The starting design is a 115-residue nanobody (VHH) modelled against a mostly helical patch of an anti-sigma factor antagonist from Lentzea. All structures and binding effects described here are computed, and none has been measured.

Target sequence: MNALFRSDETEPLTITTHTCQGFPVTAVHGEIDMCTEELFCVVLKRQLANKPSVLVVDLRGVTFLGSSGIHVLLAGHTDAQLIGTRFAVVANQRAVLMPLSVTGLDLVFDLHHDLHEALRVHAA

Starting nanobody: EVQLVESGGGLVQAGESLRLSCAASGSIDDDYFMGWYRQPPGKQREGVAAIDDDGDALYAESVKGRFAISKANAKNTVYLQMNSLRPEDTAVYYCKVADSTGSYWGQGTQVTVSS

Modelled complex:
């Protein structure tokens, strides 16, 4: 199901949800900080409420990932594990990869540089 | 292909300082970052600090205020200044370089902090 979510900030966060090759994808564009993280959290909770086999979180459009956004990602990862959902993260830019590296979460998350690679790995 | 050469590890006493360096050779995209990870004995590898090609740095909370990451005027070389070292900083320290196509790891350098 395709949907669009937007924040009302001067640095807006835009989130779309869609299905690609049978898997739900949450694509995020903009900055994830204290002002916008609640939208990200709400959308992830909605996607996980459907208990999909895989949830793909595509962060390639993210221009800033603050500590609050990292906490939302980790909470989403933990929630997914509890319900048996595989949590796949897609990112290839320093704005996401650097904060993940400093927190060590790039070693914890199922992290892919490309959306099609993430989808191919989970199609098996 | 990118090659990483780490140096500066060693044995020091608690409270002392140590400076690690990492030189990357080869072709790296302009939109990259370099960073340091560490693996304490018997524990998982963890992030320490990172610096991008613009010079912006991020730190793990456990080292913030004690460690400083910097880069040389010549690009592709990064330093980690480790001040006020504690026994819990004992680890193999790994350099990493990452760009949009992937990442490359160094061989690691041992840092041992005795009480």
């Amino acid at each position: 199901m395709n949907a669009l979510f937007r924040s009302d900030e001067t640095e807006p966060l835009t989130i779309t949800t869609h299905t690609c090759q049978g898997f739900p994808v949450t694509a995020v564009h903009g900055e994830i900080d204290m002002c916008t993280e609640e939208l990200f959290c709400v959308v992830l909770k909605r996607q996980l409420a459907n208990k999909p086999s895989v949830l793909v979180v595509d962060l390639r459009g993210v221009t800033f990932l603050g500590s609050s956004g990292i906490h939302v990602l980790l909470a989403g990862h933990t929630d997914a594990q509890l319900i048996g959902t595989r949590f796949a993260v897609v990112a290839n830019q320093r704005a996401v990869l650097m904060p993940l590296s400093v927190t060590g979460l790039d070693l914890v998350f199922d992290l892919h540089h490309d959306l099609h690679e993430a989808l191919r790995v989970h199609a098996a | 292909e990118v090659q990483l050469v780490e140096s500066g590890g060693g044995l020091v006493q608690a409270g002392e300082s140590l400076r690690l360096s990492c030189a990357a050779s080869g072709s790296i995209d302009d939109d990259y970052f370099m960073g340091w990870y560490r693996q304490p004995p018997g524990k998982q590898r963890e992030g320490v600090a990172a610096i991008d090609d613009d010079g912006d740095a991020l730190y793990a909370e456990s080292v913030k205020g004690r460690f400083a990451i910097s880069k040389a005027n010549a690009k592709n070389t990064v330093y980690l200044q480790m001040n006020s070292l504690r026994p819990e900083d004992t680890a193999v320290y790994y350099c990493k370089v990452a760009d949009s196509t992937g990442s490359y790891w160094g061989q690691g350098t041992q840092v041992t902090v005795s009480s």

Numbering is sequential along each chain, not by an antibody scheme. The binder's Phe33 (CDR1), Ala50 and Leu58 (both CDR2) gather around the target's Met98. Beside them, binder Asp31, Asp52, Asp53 and Asp54 form salt bridges with target Arg94. Framework residue Tyr37 lies against target Ser101, Asp106 and Leu107, and framework Arg45 also meets Leu107. From CDR3, Lys96 pairs with target Asp106, while Ser100 makes a backbone hydrogen bond to target His113.

## Candidate 1

F33Y with S100E gives a predicted loss. Binder Phe33, which rests on target Leu97, Met98 and Ser101, acquires a hydroxyl, and position 100 becomes acidic beside target His113. The variant cannot be placed reliably, and either mutation could be responsible.

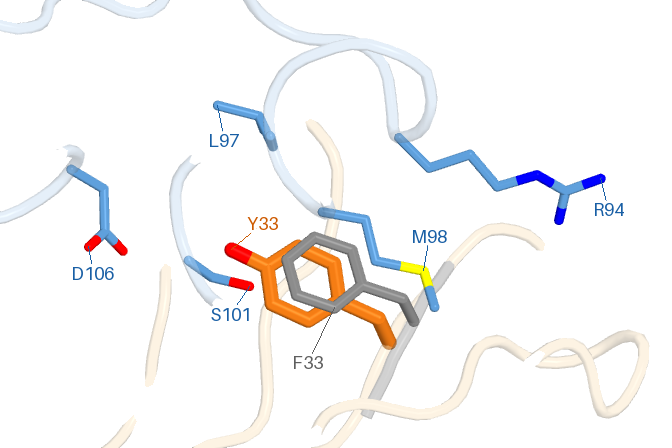
F33Y, with the old side chain gray, the new one orange, and target Arg94, Leu97, Met98, Ser101 and Asp106 blue. In every panel, a dashed line is a polar contact in that particular model; some don't hold up in repeat predictions, and the text doesn't count them.

## Candidate 2

With F33L alone, computed binding goes down from the start. Leucine is still hydrophobic, but it may cover target Leu97, Met98 and Ser101 less well than a broad, flat ring. That is an inference, since the new binding geometry is uncertain.

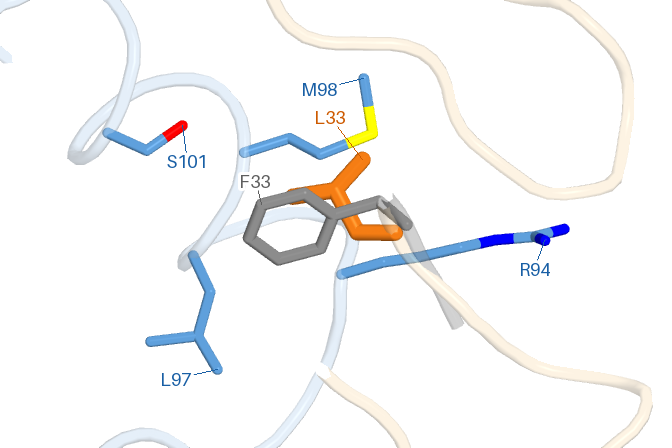
F33L laid onto the earlier pose, with target Arg94, Leu97, Met98 and Ser101.

## Candidate 3

A50I is inferior to the start by the score. Binder Ala50 meets target Met98 with only a methyl group for a side chain. No dependable pose emerges for isoleucine, whose branched bulk plausibly crowds this spot.

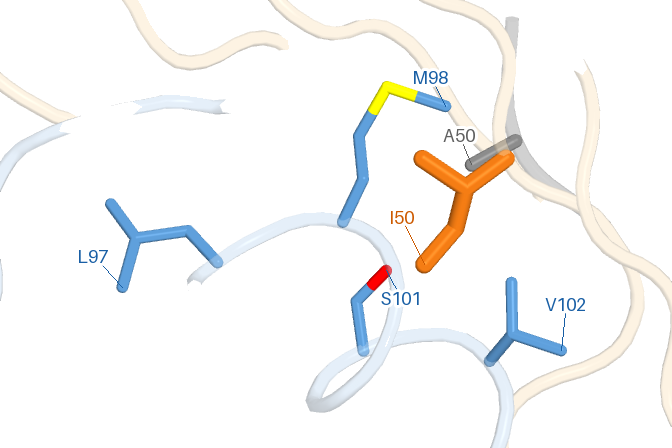
A50I overlaid on the earlier pose, with target Leu97, Met98, Ser101 and Val102.

## Candidate 4

D56W brings a predicted loss. Asp56 in CDR2 only grazes target Met98, so its contacts say little about why. Tryptophan removes a negative charge and adds a large ring, but the model cannot confidently say where the variant sits.

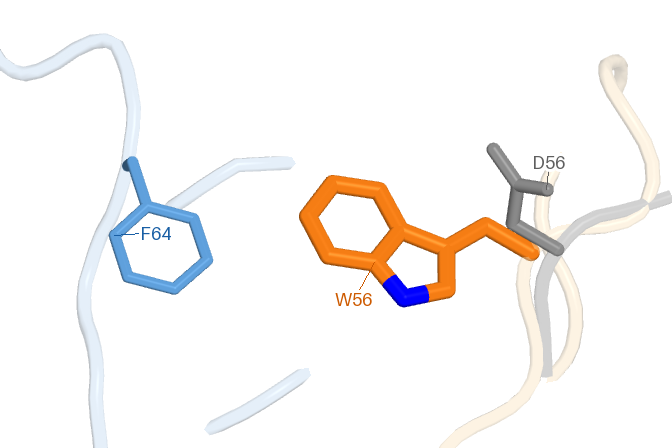
D56W superimposed on the earlier pose, with target Phe64.

## Candidate 5

Computed binding goes down with L58S. Binder Leu58 normally covers a nonpolar surface formed by target Met98, Pro99 and Val102. Serine is probably too short and polar to replace that packing, although its own contacts are unresolved.

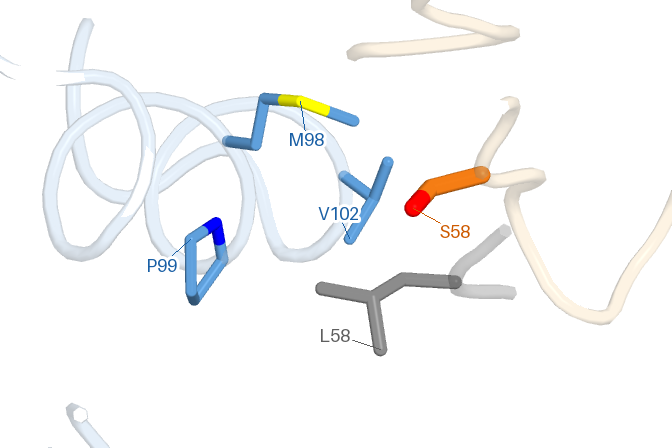
L58S with target Met98, Pro99 and Val102.

## Candidate 6

Together, F33Y and I51Y are inferior by the score. The first alters the ring lying on target Leu97, Met98 and Ser101, and the second enlarges a CDR2 residue that hardly reaches Met98. There is no trustworthy pose, and their effects cannot be separated.

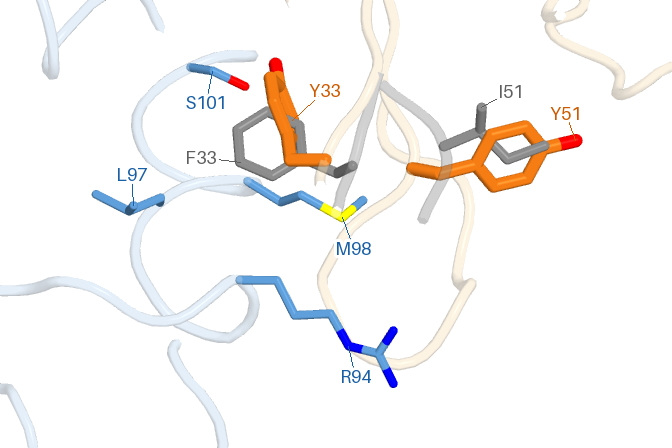
F33Y and I51Y laid onto the earlier pose, with target Arg94, Leu97, Met98 and Ser101.

## Candidate 7

Combining F33R and D99N produces a predicted loss. Arginine would put a positive charge where binder Phe33 meets target Leu97 and Met98, while asparagine neutralizes a CDR3 residue just brushing target His113. The first looks more disruptive chemically, but it is not tested alone and the variant's placement is uncertain.

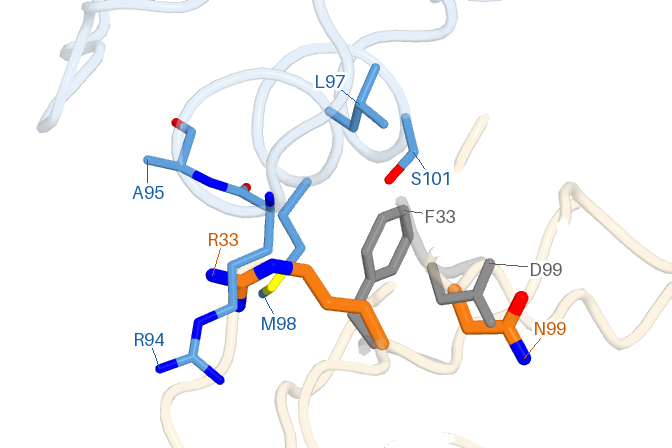
F33R and D99N overlaid on the earlier pose, with target Arg94, Ala95, Leu97, Met98 and Ser101.

## Candidate 8

With D52R and L58T, computed binding goes down, so the start remains the running best. Binder Asp52 forms a salt bridge with target Arg94, which an arginine could repel. Threonine also offers less nonpolar surface than Leu58 to target Met98, Pro99 and Val102. Either could matter, and no reliable pose is available to check.

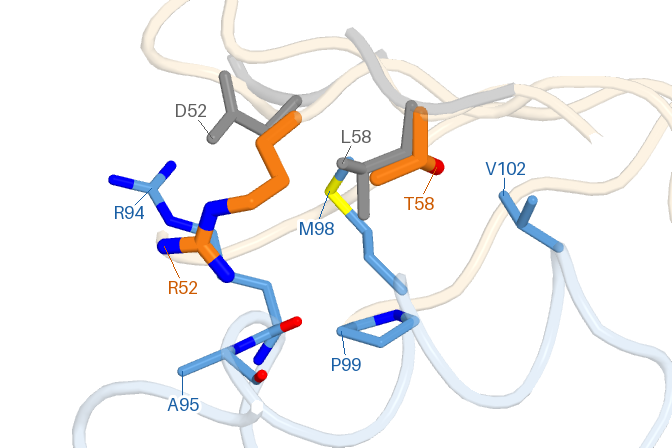
D52R and L58T laid onto the earlier pose, with target Arg94, Ala95, Met98, Pro99 and Val102.

## Candidate 9

A98D gives a large predicted gain and becomes the running best. Neither alanine nor aspartate at this CDR3 position keeps a consistent contact with the target, so the contacts do not explain the result. An effect on the loop's conformation is one possibility.

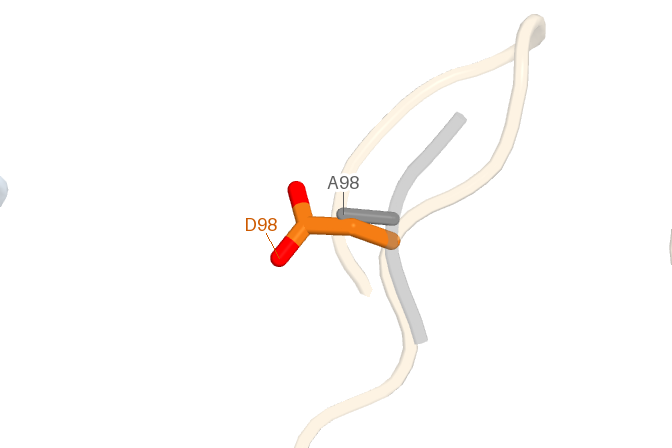
A98D, with no target residue close enough to be drawn.

## Candidate 10

Adding F33I to the A98D design causes a large predicted loss. In the running best, binder Phe33 lies against target Arg94, Leu97 and Met98, whereas the isoleucine variant has no well-defined placement. As with leucine, hydrophobicity alone seems unable to stand in for the ring's shape.

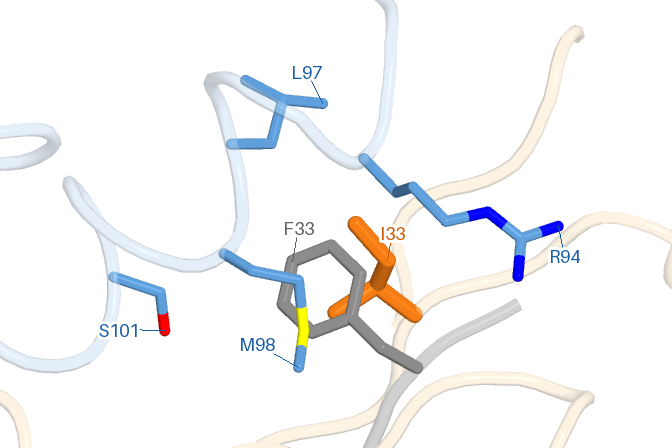
F33I with target Arg94, Leu97, Met98 and Ser101.

## Candidate 11

Computed binding goes up with G102R, which is carried forward alongside A98D. Gly102 in CDR3 has no lasting target contact, and arginine only skims target His113. However, binder Asp98 now hydrogen bonds to that histidine, suggesting an indirect benefit through the arrangement of the loop.

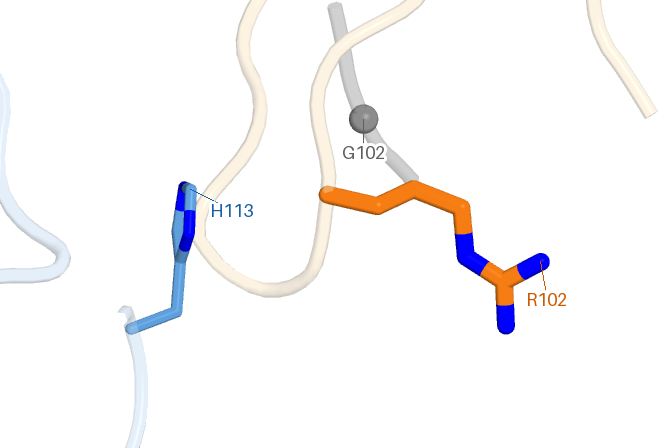
G102R with target His113.

## Candidate 12

S103L is inferior to the running best by the score. Leucine in CDR3 rests against target His113, which serine scarcely reaches, and binder Ser100 regains its backbone hydrogen bond there. But the bond from binder Asp98 to His113 disappears, and it may be worth more than the added contacts.

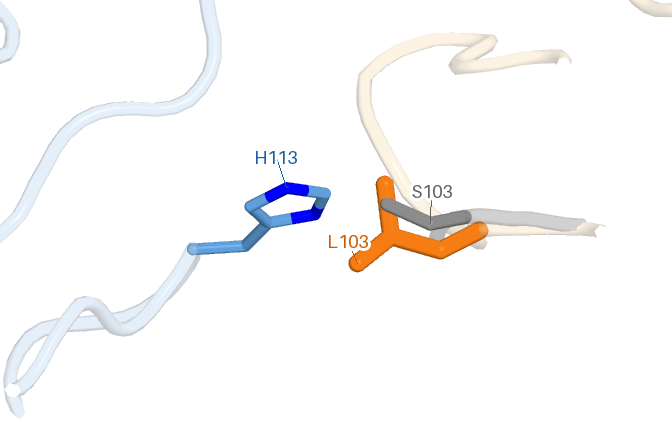
S103L with target His113.

## Candidate 13

D52F plus L58D sends computed binding sharply down. Binder Phe52 keeps the packing on target Arg94 and Met98 and adds Leu97, but binder Asp58 holds only Met98, giving up Pro99 and Val102.

Other contacts shift too. Binder Tyr32 meets target Leu97, binder Tyr37 hydrogen bonds to target Ser101, and binder Asp56 replaces Asp31 as a salt-bridge partner of Arg94. Meanwhile, binder Phe33 loses Arg94 and Ala50 loses Met98. A charge facing the nonpolar patch is a plausible cost, though neither mutation is isolated.

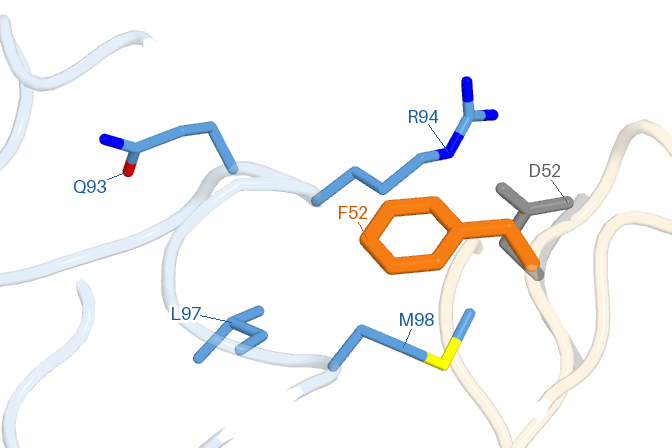
D52F, with the old binder laid onto the new pose beside target Gln93, Arg94, Leu97 and Met98.

## Candidate 14

A50M results in a large predicted loss. Methionine keeps alanine's contact with target Met98 and extends to Ser101, so lost contacts are not the explanation. Taken with A50I, this suggests that the position has little room for a larger side chain.

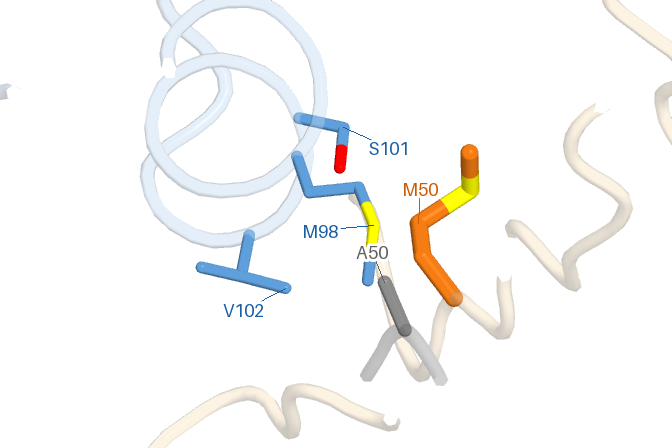
A50M with target Met98, Ser101 and Val102.

## Candidate 15

The pair S100G and S103N is superior by the score, and both join the running best. Before and after, these CDR3 positions make only glancing contact, 100 with target Asn92 and His113, and 103 with His113. Elsewhere, binder Asp98 now packs against His113, binder Thr101 makes a backbone hydrogen bond to it, and binder Tyr37 hydrogen bonds to target Ser101. The loop may settle more snugly, but the credit belongs to the pair.

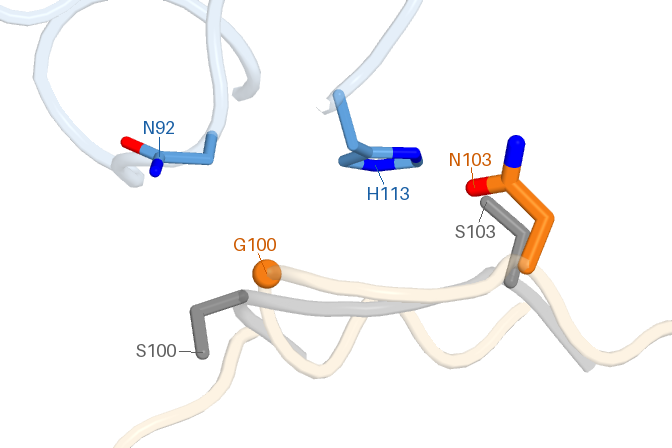
S100G and S103N with target Asn92 and His113.

## Candidate 16

Y59T leaves computed binding essentially unchanged and is not kept. Tyrosine and threonine at this CDR2 position both make only marginal contact with target Val102, so the ring appears to contribute little to the interface.

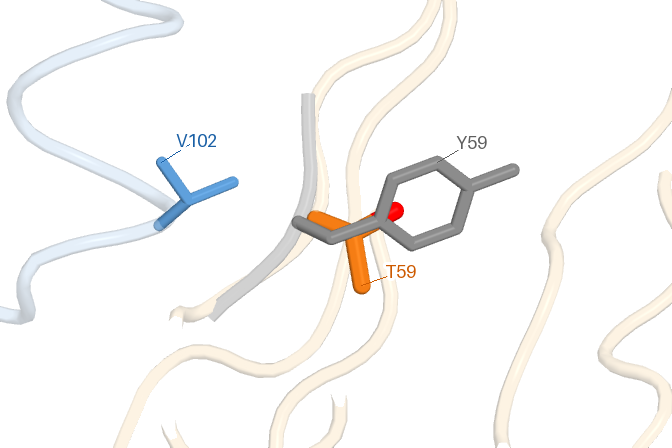
Y59T with target Val102.

## Candidate 17

D53S is about level with the running best by the score and is not carried forward. Binder Asp53's salt bridge with target Arg94 becomes a hydrogen bond from serine. A neutral polar contact may suffice because binder Asp52 and Asp54 still supply negative charge nearby.

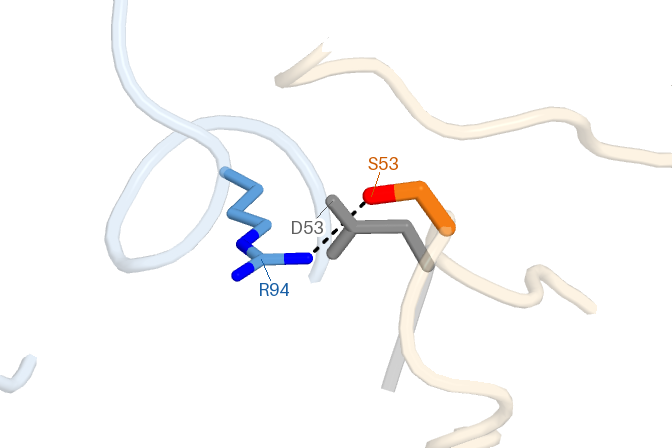
D53S with target Arg94.

## The resulting design

The overall best is candidate 15, which carries A98D, S100G, G102R and S103N, all in CDR3. It shows a large predicted gain over the start, and its interface is modelled with confidence.

Final nanobody: EVQLVESGGGLVQAGESLRLSCAASGSIDDDYFMGWYRQPPGKQREGVAAIDDDGDALYAESVKGRFAISKANAKNTVYLQMNSLRPEDTAVYYCKVDDGTRNYWGQGTQVTVSS

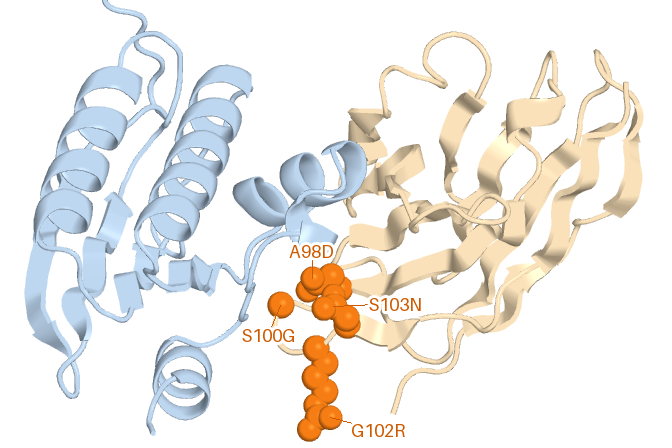
The whole final complex, with the target pale blue, the binder pale orange, and side chains that differ from the start as orange spheres.

## What this target wants

The predictions favor a closely fitted hydrophobic group around target Met98: a phenyl ring at binder position 33, a small alanine at 50, and a leucine at 58 that also covers target Pro99 and Val102. Around it, the best design keeps acidic CDR2 residues facing target Arg94, although serine is tolerated at 53. Binder Tyr37 and Lys96 engage target Asp106, and binder Tyr37, Arg45 and Trp105 lie against target Leu107, but no candidate tests these positions.

The predicted gains come from CDR3, near target His113. The favored combination is aspartate at binder position 98, arginine at 102, and glycine at 100 together with asparagine at 103, which seems to help Asp98 and the backbone at 101 hydrogen bond to the histidine.

The predictions argue against aliphatic replacements for binder Phe33, extra bulk at 50, tryptophan at 56, a small polar residue at 58 and leucine at 103. Added hydrophobic contact does not by itself improve computed binding here, so preserve the fit around target Met98 and the hydrogen bonds to His113.